Client: The target is the sulfur carrier subunit of molybdopterin synthase from Gammaproteobacteria. The site spans a largely hydrophobic face of strands, an adjoining helix with charged side chains, and the C-terminal tail.

Target sequence: MIKVLFFARVRDQVGCNELEVELPDTVSNVGAFTDLLKSRNQACRDALSNPNILVAVNQEMASSQTTVEDGDEIAYFPPVTGG

Starting antibody Fv: VH: QVQLVQSGAEVKKPGSSVKVSCKASGYSIRDYLMEWVRQAPGQGLEWMGIIFLLFNQIDYNQRFKGRVTITADESTSTAYMELSSLRSEDTAVYYCARSDIDHYYDFDLWGQGTLVTVSS VL: DIVMTQTPLSLSVTPGQPASISCRSSQSLLDLDEDRYLHWYLQKPGQSPQLLIYEVSNRASGVPDRFSGSGSGTDFTLKISRVEAEDVGVYYCMQALQGPFTFGQGTKLEIK

How should I read the results?

Consultant: All structures and binding outcomes here are computed predictions, and none comes from an experiment. Each step is compared with the working design, the best one so far. Antibody residues are marked VH or VL, unmarked residues are the target's, and numbering is sequential along each chain.

Client: What does VH Asp102Ser, in CDR-H3, do?

Consultant: Predicted binding is much weaker. The aspartate forms a salt bridge and a backbone hydrogen bond with Arg11, and also hydrogen-bonds to the Ala8 backbone. With serine, the complex cannot be modelled reliably. Losing the charge that pairs with Arg11 is a likely cause.

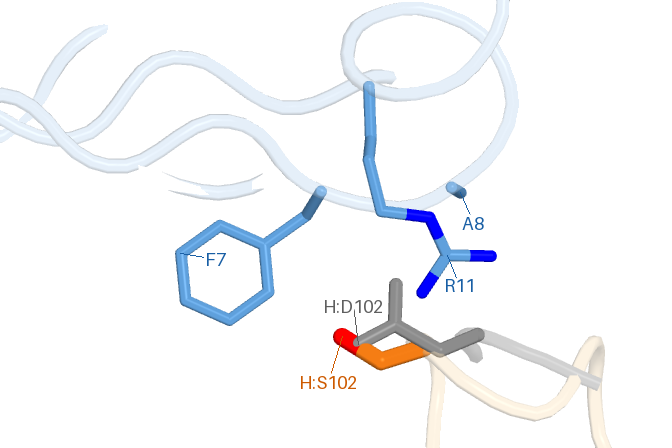
VH Asp102Ser, with the old side chain in gray, the new one in orange, and target Phe7, Ala8 and Arg11 in blue. Only one of the repeated predictions is pictured each time, with dashes for its possible hydrogen bonds; only those that persist from model to model count as bonds in the text.

Client: And VH Tyr104Ser, in the same loop?

Consultant: It ranks lower. The tyrosine lies against Ala8 and Arg9, hydrogen-bonding to the Arg9 backbone and to Asp12. Serine is probably too short to do the same, though this variant has no dependable pose to inspect.

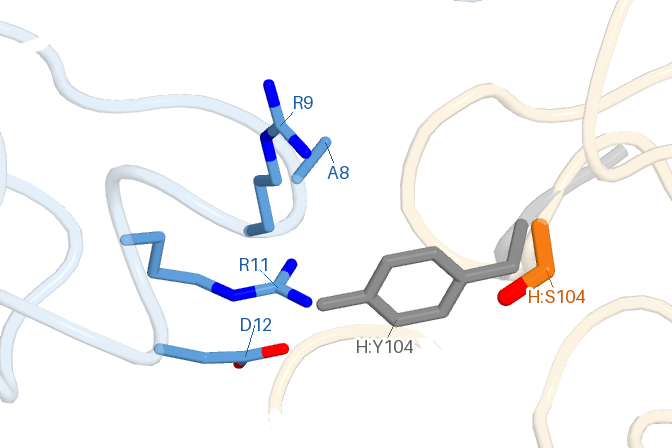
VH Tyr104Ser beside target Ala8, Arg9, Arg11 and Asp12.

Client: What about VH Asp102Glu/Asp106Ile with VL Leu30Arg?

Consultant: Predicted affinity decreases. Glutamate keeps the Arg11 salt bridge and reaches Phe7, but gives up the Ala8 hydrogen bond, while VH Tyr104 also loses contact with Ala8. Neither VH 106 in CDR-H3 nor VL 30 in CDR-L1 touches the target consistently, before or after. No single mutation can be blamed.

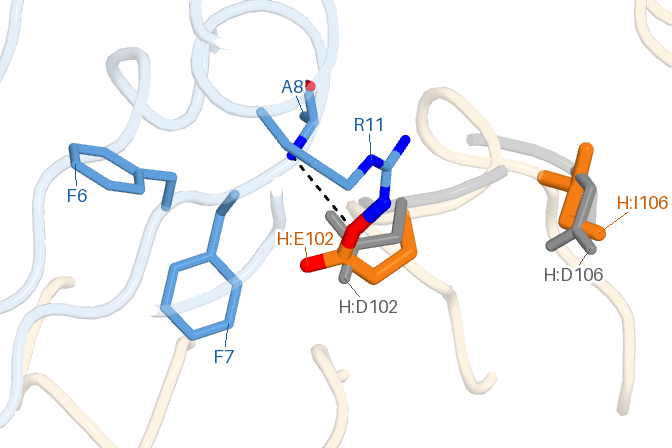
VH Asp102Glu/Asp106Ile, shown with target Phe7, Ala8 and Arg11.

Client: How does VH Tyr104Leu with VL Asp31Asn/Arg36Lys fare?

Consultant: This step is predicted to be very damaging, so the starting design stays. It removes the hydrogen-bonding tyrosine and alters two CDR-L1 salt bridge partners: VL Asp31, paired with Arg9, and VL Arg36, paired with Asp12. The polar grip on the helix may fail, but the resulting pose is too uncertain to show how.

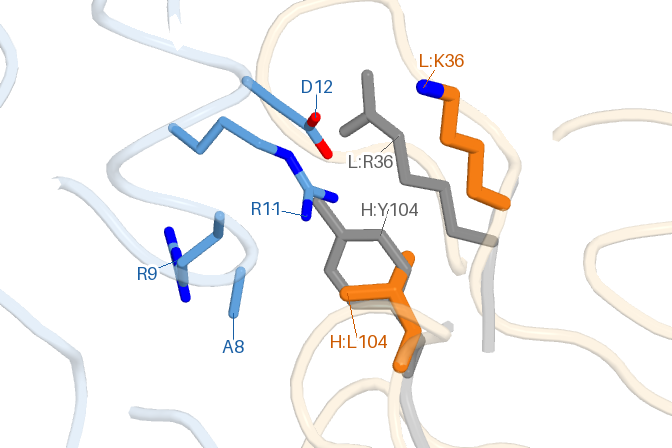
VH Tyr104Leu and VL Arg36Lys near target Ala8, Arg9 and Asp12.

Client: What happens with VH Phe52Trp, in CDR-H2?

Consultant: Predicted binding is much stronger, and this becomes the working design. Phenylalanine touches only Val80, whereas tryptophan also reaches Phe7 and Phe77. Its larger ring plausibly fills the hydrophobic space between the tail and the strands. Nearby, VH Phe55 gains contact with Gln59, and VH Leu33 loses Val80.

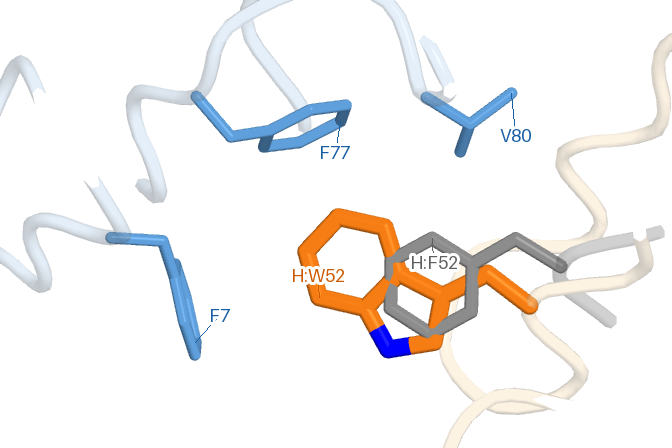
VH Phe52Trp with target Phe7, Phe77 and Val80.

Client: And VH Asn56Arg, further along that loop?

Consultant: It is predicted to be tolerated, with no clear gain, and is not kept. Asparagine has no lasting target contact, while arginine forms a salt bridge with Glu60. That pairing may only just repay the cost of shedding water and restraining a flexible side chain.

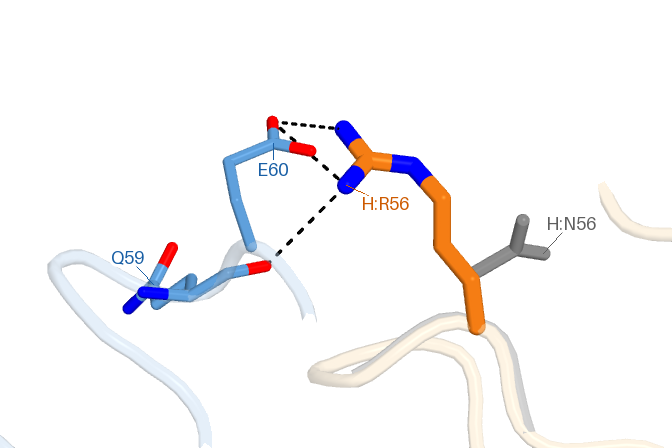
VH Asn56Arg beside target Gln59 and Glu60.

Client: What about its neighbour, VH Phe55Arg?

Consultant: Predicted affinity decreases sharply. The phenylalanine rests against Phe7, Ala56, Gln59, Ala75 and Phe77, of which arginine retains only Phe77. VH Trp52 also loses Phe7, and VH Gln57 loses Met61. A charged, flexible chain seems a poor substitute for a ring on this mostly nonpolar patch.

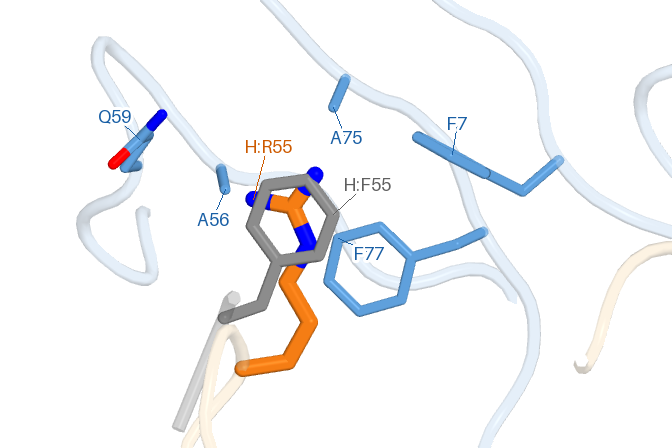
VH Phe55Arg among target Phe7, Ala56, Gln59, Ala75 and Phe77.

Client: And VH Phe55Tyr?

Consultant: It ranks higher and joins the working design. Tyrosine touches the same residues as phenylalanine, consistent with this patch preferring an aromatic ring. The contacts do not explain why the added hydroxyl helps.

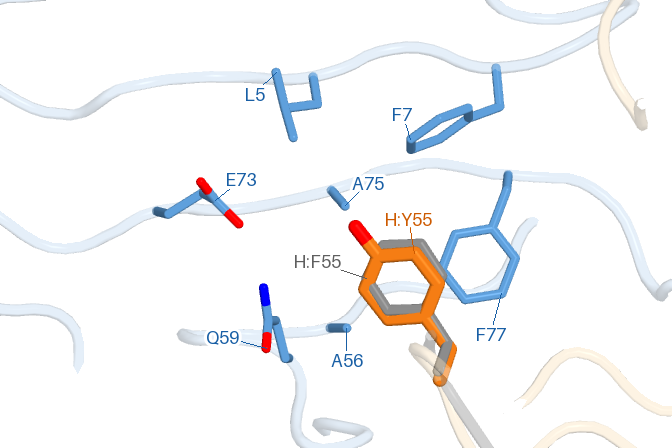
VH Phe55Tyr with target residues including Phe7, Gln59, Glu73 and Phe77.

Client: What comes of VH Leu54Lys/Asp106Gln with VL Leu30Arg?

Consultant: The combination is predicted to be advantageous, and all three mutations carry forward. In CDR-H2, lysine touches Gln59 as leucine does, and the other two positions still lack consistent target contacts. VL Leu32 gains Asp12, while VH Tyr104 loses its hold on Ala8 and Arg9. Each mutation makes the antibody's net charge more positive, which might suit this acidic target, but the contacts give no clear explanation and none earns the credit alone.

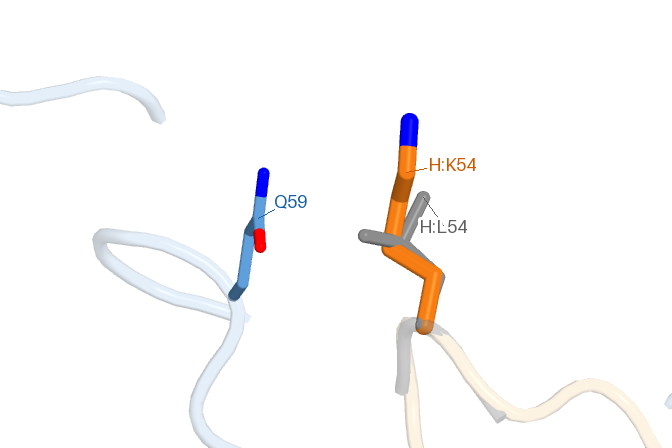
VH Leu54Lys next to target Gln59.

Client: What does VH Asp102Glu do on its own?

Consultant: Predicted binding is essentially unchanged, and aspartate stays. Both residues make the salt bridge and backbone hydrogen bond with Arg11. Taken with the serine result, this suggests that negative charge matters more here than exact length.

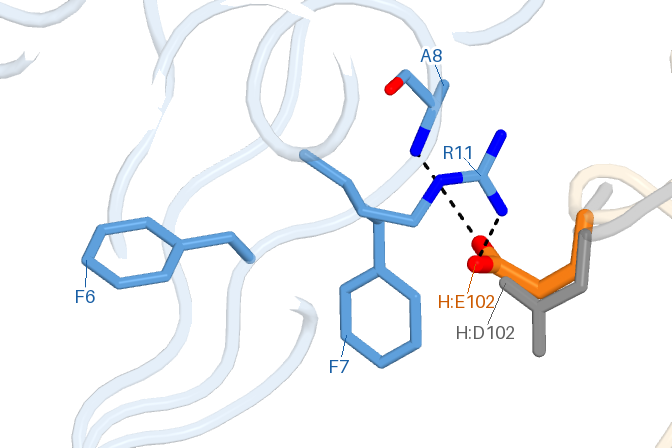
VH Asp102Glu with target Phe6, Phe7, Ala8 and Arg11.

Client: And as part of VH Asp102Glu/Tyr104Phe/Gln106Ile?

Consultant: That ranks lower. Glutamate holds Arg11 and adds contact with Phe7, and VH 106 still has no regular partner. Phenylalanine remains against Asp12 but lacks the hydroxyl to hydrogen-bond with it. Since glutamate alone is tolerated, that lost bond is a reasonable suspect, although the isoleucine could contribute too.

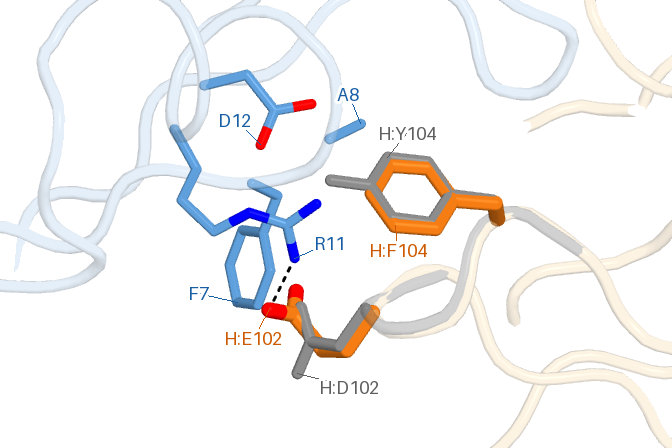
VH Asp102Glu/Tyr104Phe near target Phe7, Ala8, Arg11 and Asp12.

Client: How about VH Trp52Val?

Consultant: Predicted binding is far weaker. Tryptophan spans Phe7, Phe77 and Val80, and with valine no trustworthy pose emerges. A small branched side chain probably cannot bridge them, which fits the order at this position: tryptophan, then phenylalanine, then apparently valine.

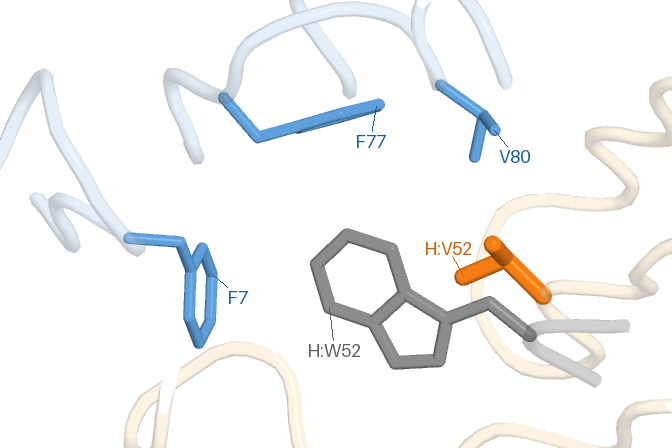
VH Trp52Val beside target Phe7, Phe77 and Val80.

Client: What is the result of VH Lys54Leu/Tyr55Phe/Asp102Glu?

Consultant: Predicted affinity decreases. The two reverted positions keep their partners, and glutamate retains Arg11 while adding Phe7 and a hydrogen bond to the Ala8 backbone. Meanwhile, VH Ile101 loses Phe7. The contacts offer little explanation, but the result agrees with the earlier preference for VH Tyr55, without isolating it.

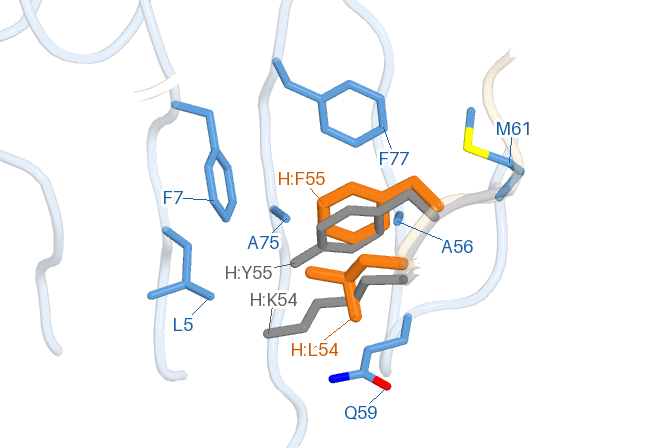
VH Lys54Leu/Tyr55Phe with target residues including Phe7, Ala56, Gln59 and Phe77.

Client: And VH Lys54Ile alone?

Consultant: It ranks about level, so lysine stays. Both side chains touch Gln59. A positive charge therefore seems unnecessary here, which cautions against crediting lysine for the gain in the step that introduces it.

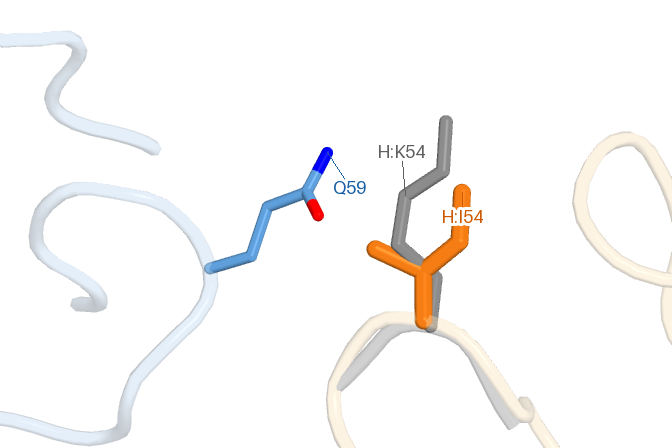
VH Lys54Ile next to target Gln59.

Client: What about VH Gln57Met/Tyr105Ile with VL Leu97Asn?

Consultant: These mutations are predicted to be highly damaging together. In CDR-H3, VH Tyr105 lies against Val80 and hydrogen-bonds to its backbone, whereas isoleucine makes no lasting contact. In CDR-H2, methionine keeps Met61 and Val80 but trades Phe77 for Thr81. In CDR-L3, the leucine's faint contact with Thr81 and Gly82 disappears.

The antibody also shifts. VH Tyr104 regains Ala8 and Arg9, but VH Trp47 loses Thr81, VH Trp52 loses Val80, and VH Ile101 loses Phe7. A loosened hold on the tail is a plausible cause, though the mutations' effects cannot be separated.

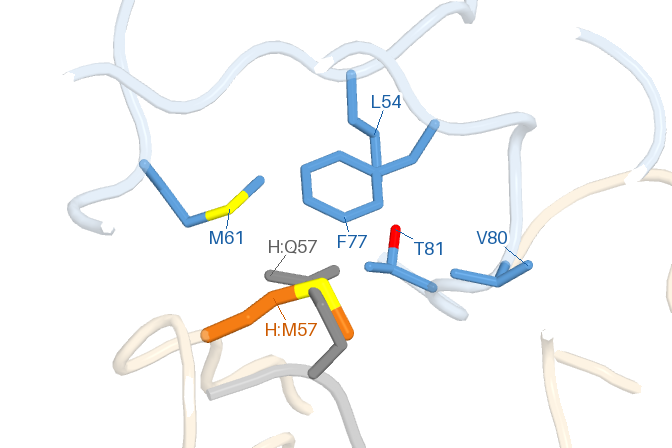
VH Gln57Met with target Leu54, Met61, Phe77, Val80 and Thr81.

Client: Which design is best overall?

Consultant: The one carrying VH Phe52Trp/Leu54Lys/Phe55Tyr/Asp106Gln and VL Leu30Arg. It ranks far higher than the start, and its interface is modelled with confidence.

Its sequence is: VH: QVQLVQSGAEVKKPGSSVKVSCKASGYSIRDYLMEWVRQAPGQGLEWMGIIWLKYNQIDYNQRFKGRVTITADESTSTAYMELSSLRSEDTAVYYCARSDIDHYYQFDLWGQGTLVTVSS VL: DIVMTQTPLSLSVTPGQPASISCRSSQSLRDLDEDRYLHWYLQKPGQSPQLLIYEVSNRASGVPDRFSGSGSGTDFTLKISRVEAEDVGVYYCMQALQGPFTFGQGTKLEIK

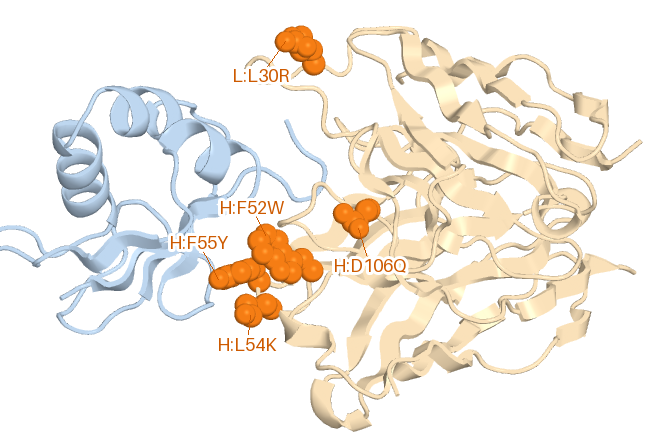
The whole final complex, with the target in pale blue, the antibody in pale orange, and side chains that differ from the start as orange spheres.

Client: So what does this target want from a binder?

Consultant: The predictions favor large aromatics on the hydrophobic face: tryptophan at VH 52, spanning Phe7, Phe77 and Val80, and tyrosine at VH 55, over the patch around Ala56 and Ala75. At the helix, they favor an acidic residue at VH 102 for Arg11 and tyrosine at VH 104 for Asp12.

Keeping VL Asp31 against Arg9 and VH Tyr105 against Val80 also looks favorable, though that evidence comes from combined mutations. VH Trp47, VH Asp59, VL Gly99 and VL Phe101 surround Thr81 in the model but are untested. VH 54 and VH 56 appear more permissive.

The predictions argue against small side chains at VH 52 or VH 104, arginine at VH 55, and removing the charge at VH 102. They also show that an extra contact, even a salt bridge, need not raise predicted affinity.